# Side-chain changes in an antibody Fv against a CDI immunity protein

Target, a CDI immunity protein domain-containing protein from Gammaproteobacteria: MDKIYNELFSQSFPSDEQLVEFALKRHGYCMDNGYYGVTYPDDLDEYEREVEGQCIPEGMLRINYWDGSENESLVSERDYLSALKNYLTRKGNKELARCLTAA

Starting Fv: VH: QVQLVQSGAEVKKPGASVKVSCKGSGYTSTVHINHWVRQAPGQRLEWIGEISSFNGDTKYNQKFKGRVTLTVDISASTAYMELSSLRSEDTAVYYCARFGSPPQNDIWGQGTLVTVSS VL: DVVMTQSPLSLPVTPGEPASISCRSSQSLLDEFGFNDLNWYLQKPGQSPQLLIYGASNRFSGVPDRFSGSGSGTDFTLKISRVEAEDVGVYYCMQDLETPFTFGQGTKVEIK

Structure prediction before any mutation:
């Protein structure tokens, strides 16, 4: 998981500040035609839920990442926030990382 | 580009309260921590506490806990510090700040002089 | 609370000469990620503090390269390789390892 999160967070978009903002607002994002991204339950519209049958349980989010093929994983929001905080702290982005402790 | 503009100087009597405002401008992300720091004449800088701009969570220096209250008005981009039961030793310049930690800039308000005298 | 101790408290300097300021903490500032949570600020006369060095040794954006920070654990140093007239003011070290964040006493740098 640490390798997966590092790959997800180290893309050229979103920036570290945007990663924190999106996480606090629970606002998903995607890049590279969906190879990387995060989707929260409320990011799914009615068509996606009801017609396409997509489901993300409460307290979970979906990550998309590339490791030589397309991958999709459900992870808890708690674990995602912890991973993002650790990533930012390891980079020395202390004030940004401290914003996430309030979650 | 981002600026922190504080309310004007205050003169208070012992036992009173003061509320200092700190307005952010320059239209950046609303996700940050507002810090409050004071400096009494001839003394070192002293951290008072912090408040999250997103959800209002606070941490206080225990020296001031019980007398200080930090709040935010997210829609107005304004943080507030209220200090009650003022004493003469509370005479100081009070700063609001966003501490620098790349990629975030280091930004301090201009300071607000609070004078407590009988 | 982490106690921060600076020396000297007063530092008269001649322009063009080096200056060195020491900061000691009552406990190690090395965090679990190997980062030293020690910052240096300059407060010029009549101004708010401004950040010079973060993480003990990293120059903040726009800070001239004559400023450098070093040290680890409990002992830290700020150096100015060639002091300029605009460098006068009070220098503070500050720890942000744990709340309450704390500052040193300050070192007043002035032209003699």
């Amino acid at each position: 998981m640490d390798k997966i999160y590092n790959e997800l967070f180290s893309q050229s978009f979103p920036s570290d500040e945007q990663l924190v903002e999106f996480a606090l607002k629970r606002h998903g994002y995607c890049m590279d035609n969906g190879y990387y991204g995060v989707t929260y339950p409320d990011d799914l519209d009615e068509y996606e839920r009801e017609v396409e049958g997509q489901c993300i349980p409460e307290g979970m989010l979906r990550i998309n990442y590339w490791d030589g093929s397309e991958n999709e994983s459900l992870v808890s929001e708690r674990d995602y926030l912890s991973a993002l905080k650790n990533y930012l702290t390891r980079k020395g982005n202390k004030e940004l990382a401290r914003c996430l402790t309030a979650a | 580009q981002v600026q922190l503009v504080q309310s004007g100087a205050e003169v208070k009597k012992p036992g009173a309260s003061v509320k200092v405002s700190c307005k952010g401008s320059g239209y950046t992300s609303t996700v940050h921590i507002n810090h409050w720091v004071r400096q009494a004449p001839g003394q070192r800088l002293e951290w008072i506490g912090e408040i999250s701009s997103f959800n209002g969570d606070t941490k206080y220096n225990q020296k001031f806990k019980g007398r200080v209250t930090l709040t935010v008005d997210i829609s107005a981009s304004t943080a507030y510090m209220e200090l009650s039961s003022l004493r003469s030793e509370d005479t100081a310049v009070y700063y609001c700040a966003r501490f620098g930690s790349p990629p975030q800039n280091d930004i301090w308000g201009q300071g607000t002089l609070v004078t407590v005298s009988s | 609370d982490v106690v921060m101790t600076q020396s000297p408290l007063s530092l008269p300097v001649t322009p063009g000469e080096p200056a060195s300021i020491s900061c000691r903490s009552s406990q190690s500032l090395l965090d679990e990620f190997g980062f030293n949570d020690l910052n240096w600020y300059l407060q010029k006369p009549g101004q708010s503090p401004q950040l010079l060095i973060y993480g003990a040794s990293n120059r903040f954006s726009g800070v001239p390269d004559r400023f450098s920070g070093s040290g680890s654990g409990t002992d830290f140093t700020l150096k100015i390789s060639r002091v300029e007239a605009e460098d006068v003011g009070v220098y503070y070290c500050m720890q942000d390892l744990e709340t309450p964040f704390t500052f040193g006493q300050g070192t007043k740098v002035e032209i003699k």

The site comprises a helical stretch bearing target E17, E21 and L24, and a helix–loop–helix segment from target N86 to C99. In the starting design, heavy E50 pairs with target R98, light D37 pairs with target K94, and heavy H35 hydrogen-bonds to target E95.

All structures and binding outcomes here are computed predictions, not measurements. Residues marked heavy or light belong to the Fv, and all others to the target; numbering is sequential along each chain. Each design modifies the incumbent, the best design so far.

## 1. Heavy N55→I / heavy P102→T / light F35→S

This variant is predicted to perform on par with the starting design, which remains the incumbent. Heavy I55 reaches target L24 and A102, where asparagine makes no lasting contact, but light S35 gives up the packing on target G92. Heavy T102, like the proline, only grazes the target loop. Gain and loss may cancel.

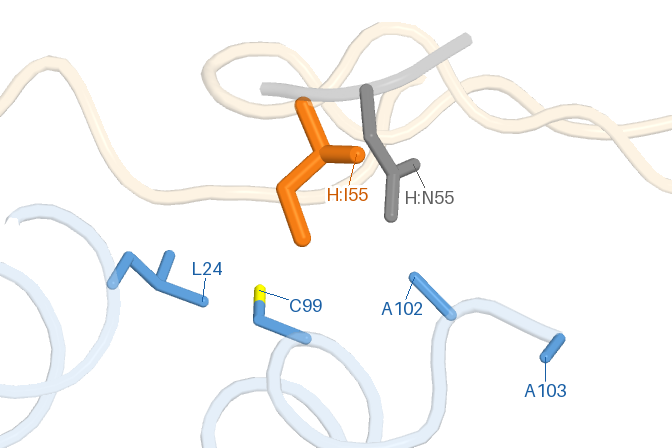
Heavy N55→I near target L24, C99 and A102, with the old side chain gray, the new one orange and target residues blue. Here and below, any dashes link polar atoms that lie close in one sampled model; only those that persist from model to model count as bonds in the text.

## 2. Heavy S101→R / light F35→H / light T99→V

The mutant is expected to bind much as the incumbent does and is not kept. Heavy R101 loses the serine's hydrogen bonds to the backbone of target G92, K94 and E95. Light H35 may compensate by packing against target R90 and bonding to its backbone. Light V99, like threonine, hardly engages target R98.

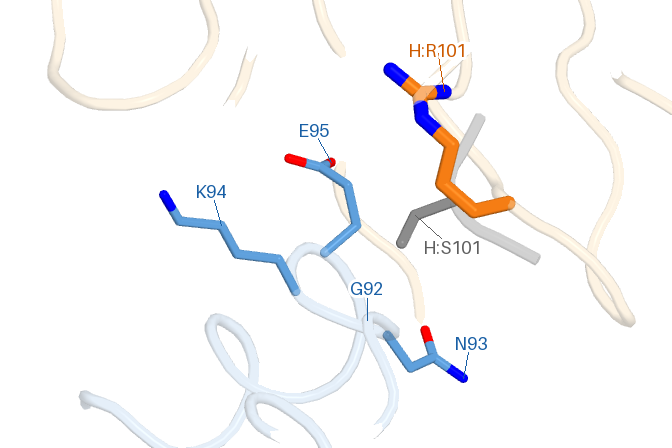
Heavy S101→R beside target G92, N93, K94 and E95.

## 3. Heavy I33→Q / heavy F99→R

Benchmarked against the incumbent, this variant ranks far lower for predicted binding and is discarded. In the incumbent, heavy I33 rests on target R98 and C99, and heavy F99 on target E95. The variant cannot be placed reliably, so its contacts are unknown. Losing nonpolar packing may cost more than an arginine could gain near the acidic E95.

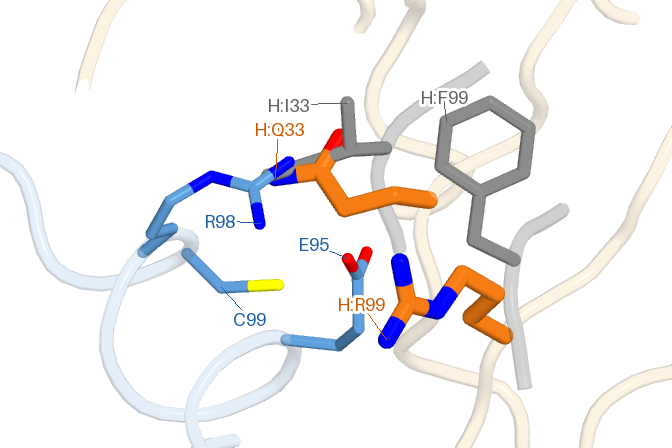
Heavy I33→Q / heavy F99→R with target E95, R98 and C99.

## 4. Heavy G100→L / light F35→Q / light T99→D

This variant is modelled to bind more tightly than the incumbent, and all three changes carry forward. Light D99 turns a glancing contact with target R98 into a salt bridge. Light Q35 trades packing on target G92 for a hydrogen bond to the backbone of R90, while heavy L100 just reaches target E95.

Nearby, heavy S101 and the backbone of heavy P102 now bond to target N93, although heavy S101 releases the backbone of K94 and E95, and heavy Q104 leaves L96. The new polar pairings plausibly help, but no single change can be credited.

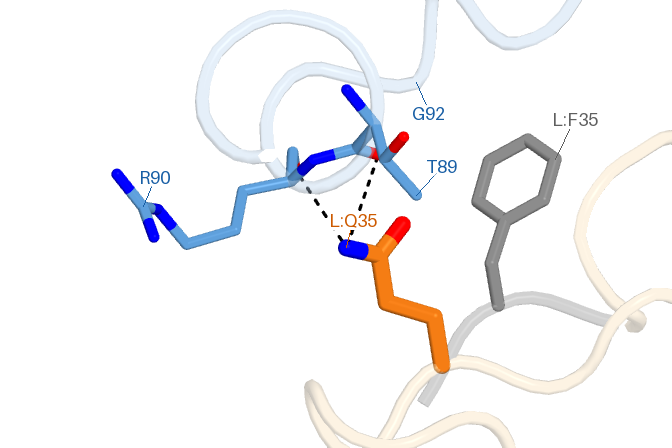
Light F35→Q near target T89, R90 and G92.

## 5. Heavy I33→L / heavy F99→L

The variant's computed affinity appears about the same as that of the incumbent, which stays. Heavy L33 keeps the packing on target R98 and C99 and adds packing and a backbone hydrogen bond with E95. Heavy L99 largely loses the ring's contact with E95, and heavy H35 also lets go of that residue, suggesting an even exchange.

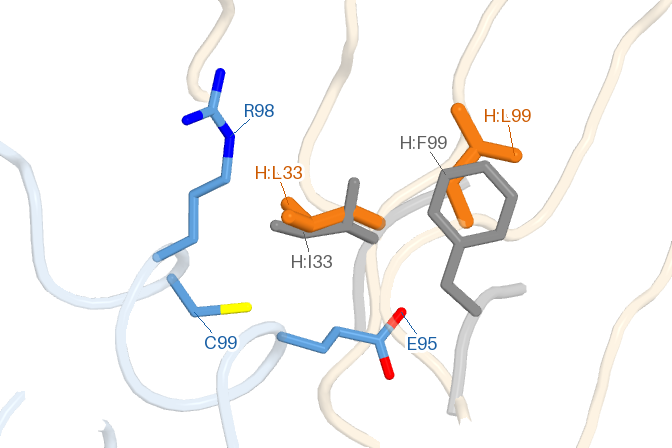
Heavy I33→L / heavy F99→L with target E95, R98 and C99.

## 6. Heavy S52→L / heavy F54→L

According to the prediction, this pair likely enhances binding, and it joins the incumbent. Heavy L52 packs against target C99, whereas serine has no stable partner. Heavy L54 preserves the phenylalanine's contacts with target L24 and K25. Added nonpolar cover over the cysteine is the simplest explanation, though neither change is tested alone.

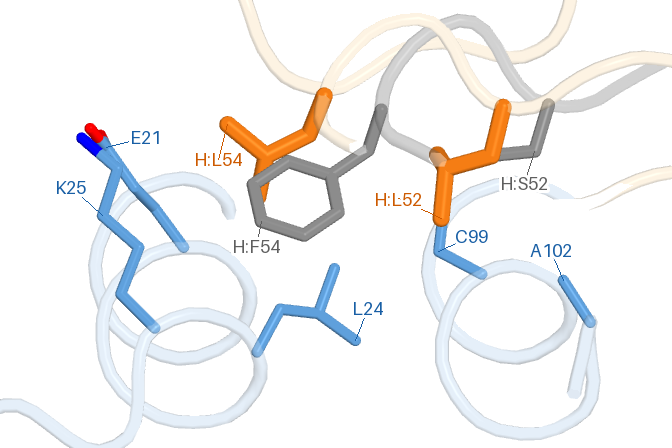
Heavy S52→L / heavy F54→L near target L24, K25 and C99.

## 7. Heavy Y27→N / heavy V31→N / light E32→Q

Against the target, this variant is predicted to perform worse than the incumbent and is dropped. Heavy V31 lies against target V20, E21 and C99, while asparagine only skims V20, L24 and C99, a nonpolar patch that probably suits an amide poorly. Light Q32 gains a hydrogen bond to target N86, apparently too little to compensate. Heavy position 27 has no persistent contact in either form.

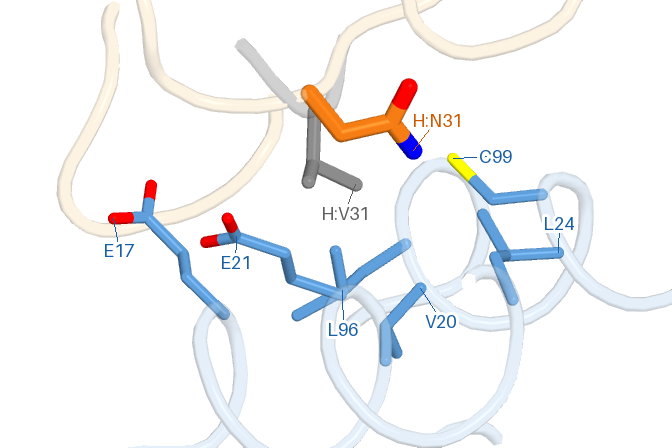
Heavy V31→N among target V20, E21, L24 and C99.

## 8. Heavy I33→W / heavy D57→I

The mutant is expected to bind less avidly than the incumbent, which stands. Heavy W33 extends the packing from target R98 and C99 to E95 and A102. Heavy I57 also meets A102, where aspartate only brushes A103. However, heavy H35 and heavy E50 lose their packing on E95 and R98, respectively, and light Q35 loses a bond to the backbone of T89. The bulky indole may displace its neighbours.

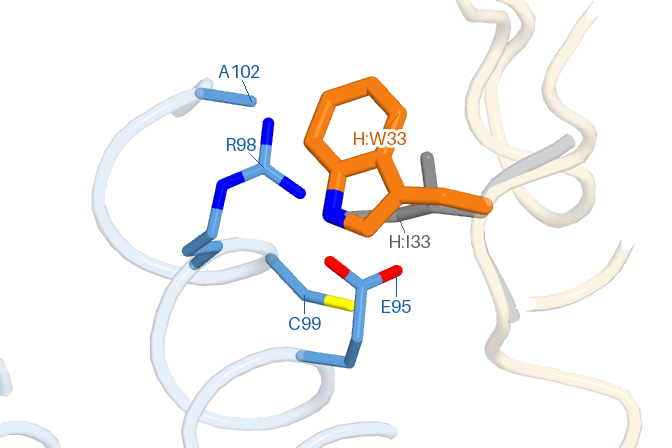
Heavy I33→W with target E95, R98, C99 and A102.

## 9. Heavy S101→V / light D99→E

Compared with the incumbent, this variant ranks far lower for computed binding and is set aside. Heavy V101 still contacts target E95 but has no hydroxyl to bond to N93, and the backbone bond from heavy P102 to N93 disappears too. Light E99 retains the salt bridge to target R98. Release of the target loop is a plausible cause, although the longer acid may contribute.

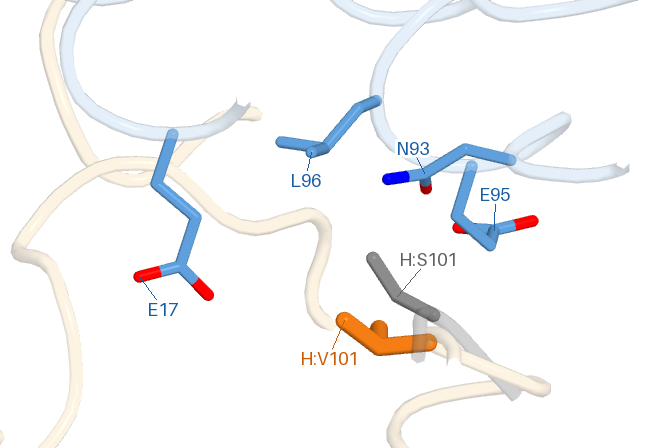
Heavy S101→V near target N93, E95 and L96.

## 10. Heavy L54→F / heavy F99→P

This variant is modelled to bind less tightly than the incumbent and is not adopted. The restored heavy F54 touches target L24 and K25 just as leucine does. Heavy P99 scarcely reaches target E95, heavy H35 loses its packing there, and heavy S101 loses its bond to N93. Proline may both remove a packing surface and distort CDR-H3.

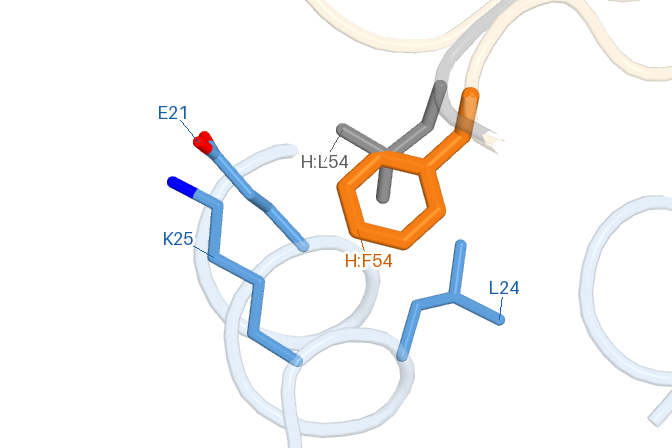
Heavy L54→F beside target E21, L24 and K25.

## 11. Heavy V31→Y / light F33→S / light D99→E

The variant's predicted affinity appears far lower than that of the incumbent, which is retained. Heavy Y31 keeps target E21 but loses V20 and C99. Light S33 leaves only a faint contact with target T89, where phenylalanine spans N86, T89 and R90. Lost packing at both patches probably matters. Light E99 again keeps its salt bridge while heavy E50 loses packing on R98, as also happens in design 9.

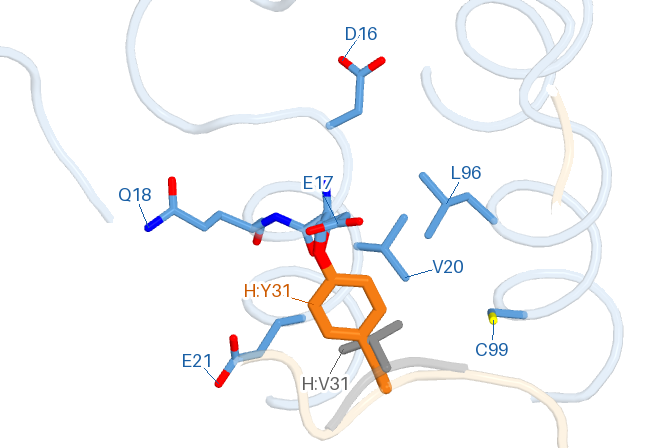
Heavy V31→Y among target E17, V20, E21 and C99.

## 12. Heavy I33→L / light D96→Y

As modelled, these changes likely enhance binding, and both enter the incumbent. Light Y96 packs against target K94, which aspartate only grazes, and light D31 gains a salt bridge to the same lysine. Heavy L33 retains the contacts with target R98 and C99. An aromatic ring suits the lysine's hydrocarbon stem, so the gain may arise there, though the tyrosine is not tested alone.

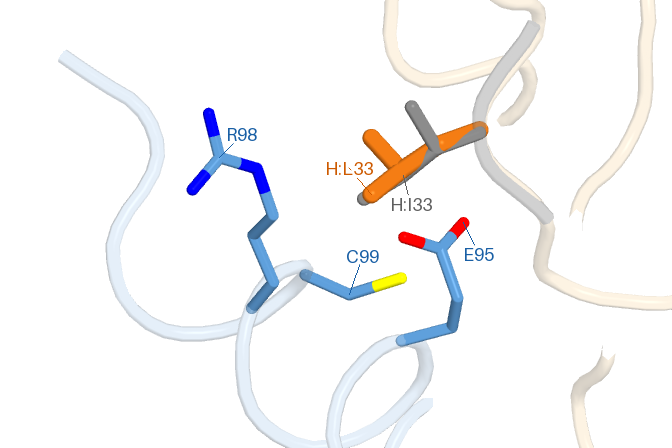
Heavy I33→L with target E95, R98 and C99.

## 13. Heavy F99→L / heavy N105→G / light D99→T

This variant is predicted to perform worse than the incumbent and is not kept. Light T99 forfeits the salt bridge to target R98, heavy L99 loses most contact with E95, and heavy S101 no longer bonds to N93. Heavy position 105 stays off the target, though glycine could loosen its loop. Since heavy F99→L is tolerated in design 5, the lost charge pair is a likelier cause than the leucine.

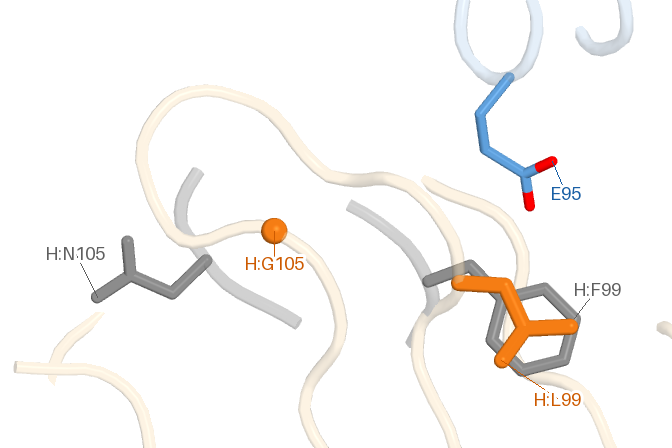
Heavy F99→L / heavy N105→G with target E95.

## 14. Heavy L33→Y / heavy L54→V

The mutant is expected to bind far less avidly than the incumbent and is discarded. Heavy Y33 adds packing on target E95 and a bond to the backbone of R98, yet heavy H35 and heavy F99 stop packing on E95, and heavy E50 on R98. As with tryptophan, a large ring seems to crowd this position. The shorter heavy V54 hardly reaches target L24 and K25.

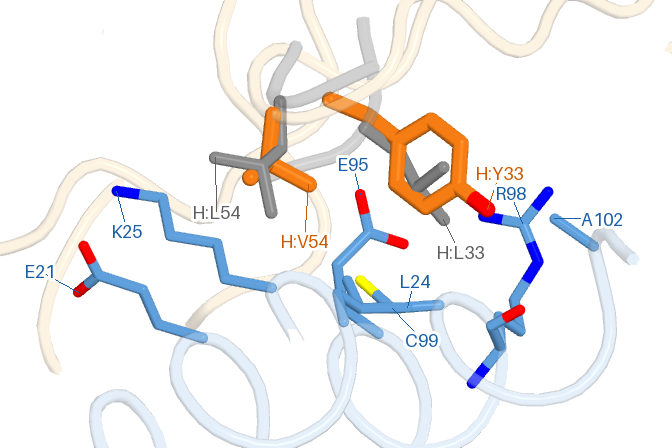
Heavy L33→Y / heavy L54→V with target L24, K25, E95, R98 and C99.

## 15. Heavy L52→W / light D37→L

Benchmarked against the incumbent, this variant ranks far lower for predicted binding and is dropped. In the incumbent, heavy L52 covers target C99 and light D37 pairs with target K94. No dependable structure emerges for the variant, so overcrowding by tryptophan and loss of the charge pair remain conjectures.

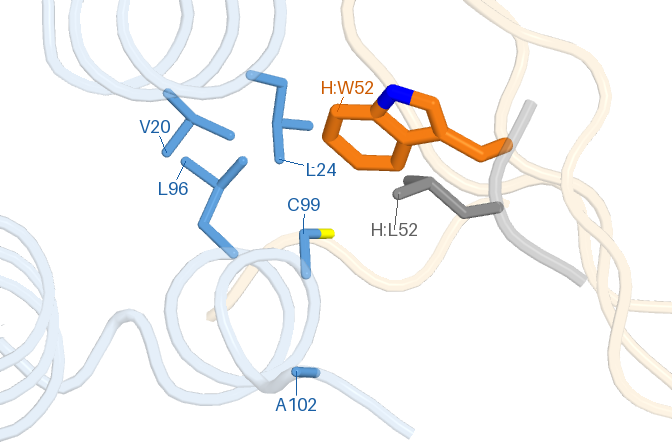
Heavy L52→W with target V20, L24, C99 and A102.

## 16. Light D31→T / light D99→K

This variant is modelled to bind far less tightly than the incumbent, which stays. Light T31 loses the salt bridge to target K94. Light K99 replaces a partner of target R98 with a like charge and makes no sustained contact, and the bridge from heavy E50 to R98 also breaks. The loss of charge complementarity probably explains the drop.

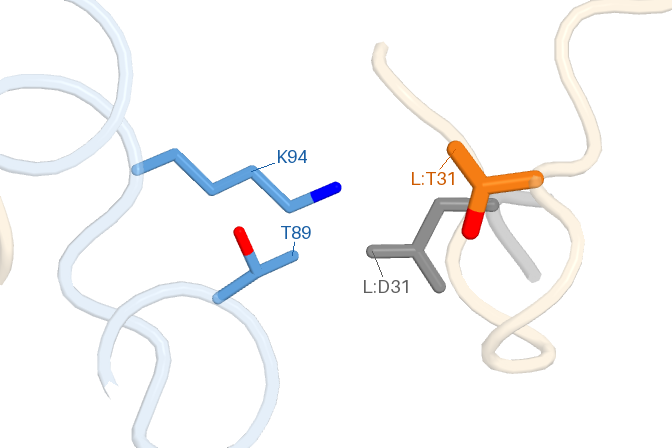
Light D31→T near target T89 and K94.

## The best design and what the target favors

The best design overall is design 12: VH: QVQLVQSGAEVKKPGASVKVSCKGSGYTSTVHLNHWVRQAPGQRLEWIGEILSLNGDTKYNQKFKGRVTLTVDISASTAYMELSSLRSEDTAVYYCARFLSPPQNDIWGQGTLVTVSS VL: DVVMTQSPLSLPVTPGEPASISCRSSQSLLDEFGQNDLNWYLQKPGQSPQLLIYGASNRFSGVPDRFSGSGSGTDFTLKISRVEAEDVGVYYCMQYLEDPFTFGQGTKVEIK

It carries heavy I33→L / S52→L / F54→L / G100→L and light F35→Q / D96→Y / T99→D. Its predicted binding is far better than that of the start, and its interface is modelled with confidence.

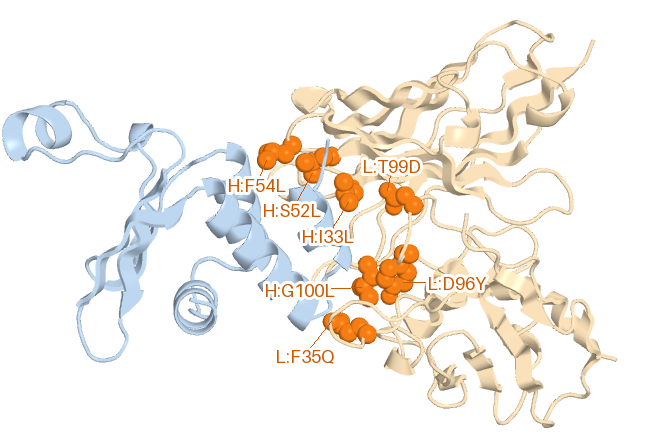
The whole final complex, with the target pale blue, the binder pale orange and side chains that differ from the start as orange spheres.

The predictions favor acids around the target's basic residues: light D31 and light D37 at K94, and heavy E50 and light D99 at R98. Aromatic packing complements these pairs, with light Y96 on K94, light F101 on R98, and light F33 across N86, T89 and R90.

Around target C99 and the adjacent helix, they favor moderately sized aliphatic side chains: valine at heavy 31 and leucine at heavy 33, 52 and 54. Heavy H35 and heavy F99 hold target E95, while polar groups secure the loop region, with heavy S101 bonding to N93 and light Q35 to the backbone of T89.

The changes to avoid, each seen only in combination, are large rings at heavy 31, 33 or 52, amides at heavy 31 or 33, proline or arginine at heavy 99, valine at heavy 54 or 101, and serine at light 33. Removing or reversing the light-chain acids facing K94 and R98 is also disfavored, and even glutamate at light 99 appears only in designs with much weaker predicted binding.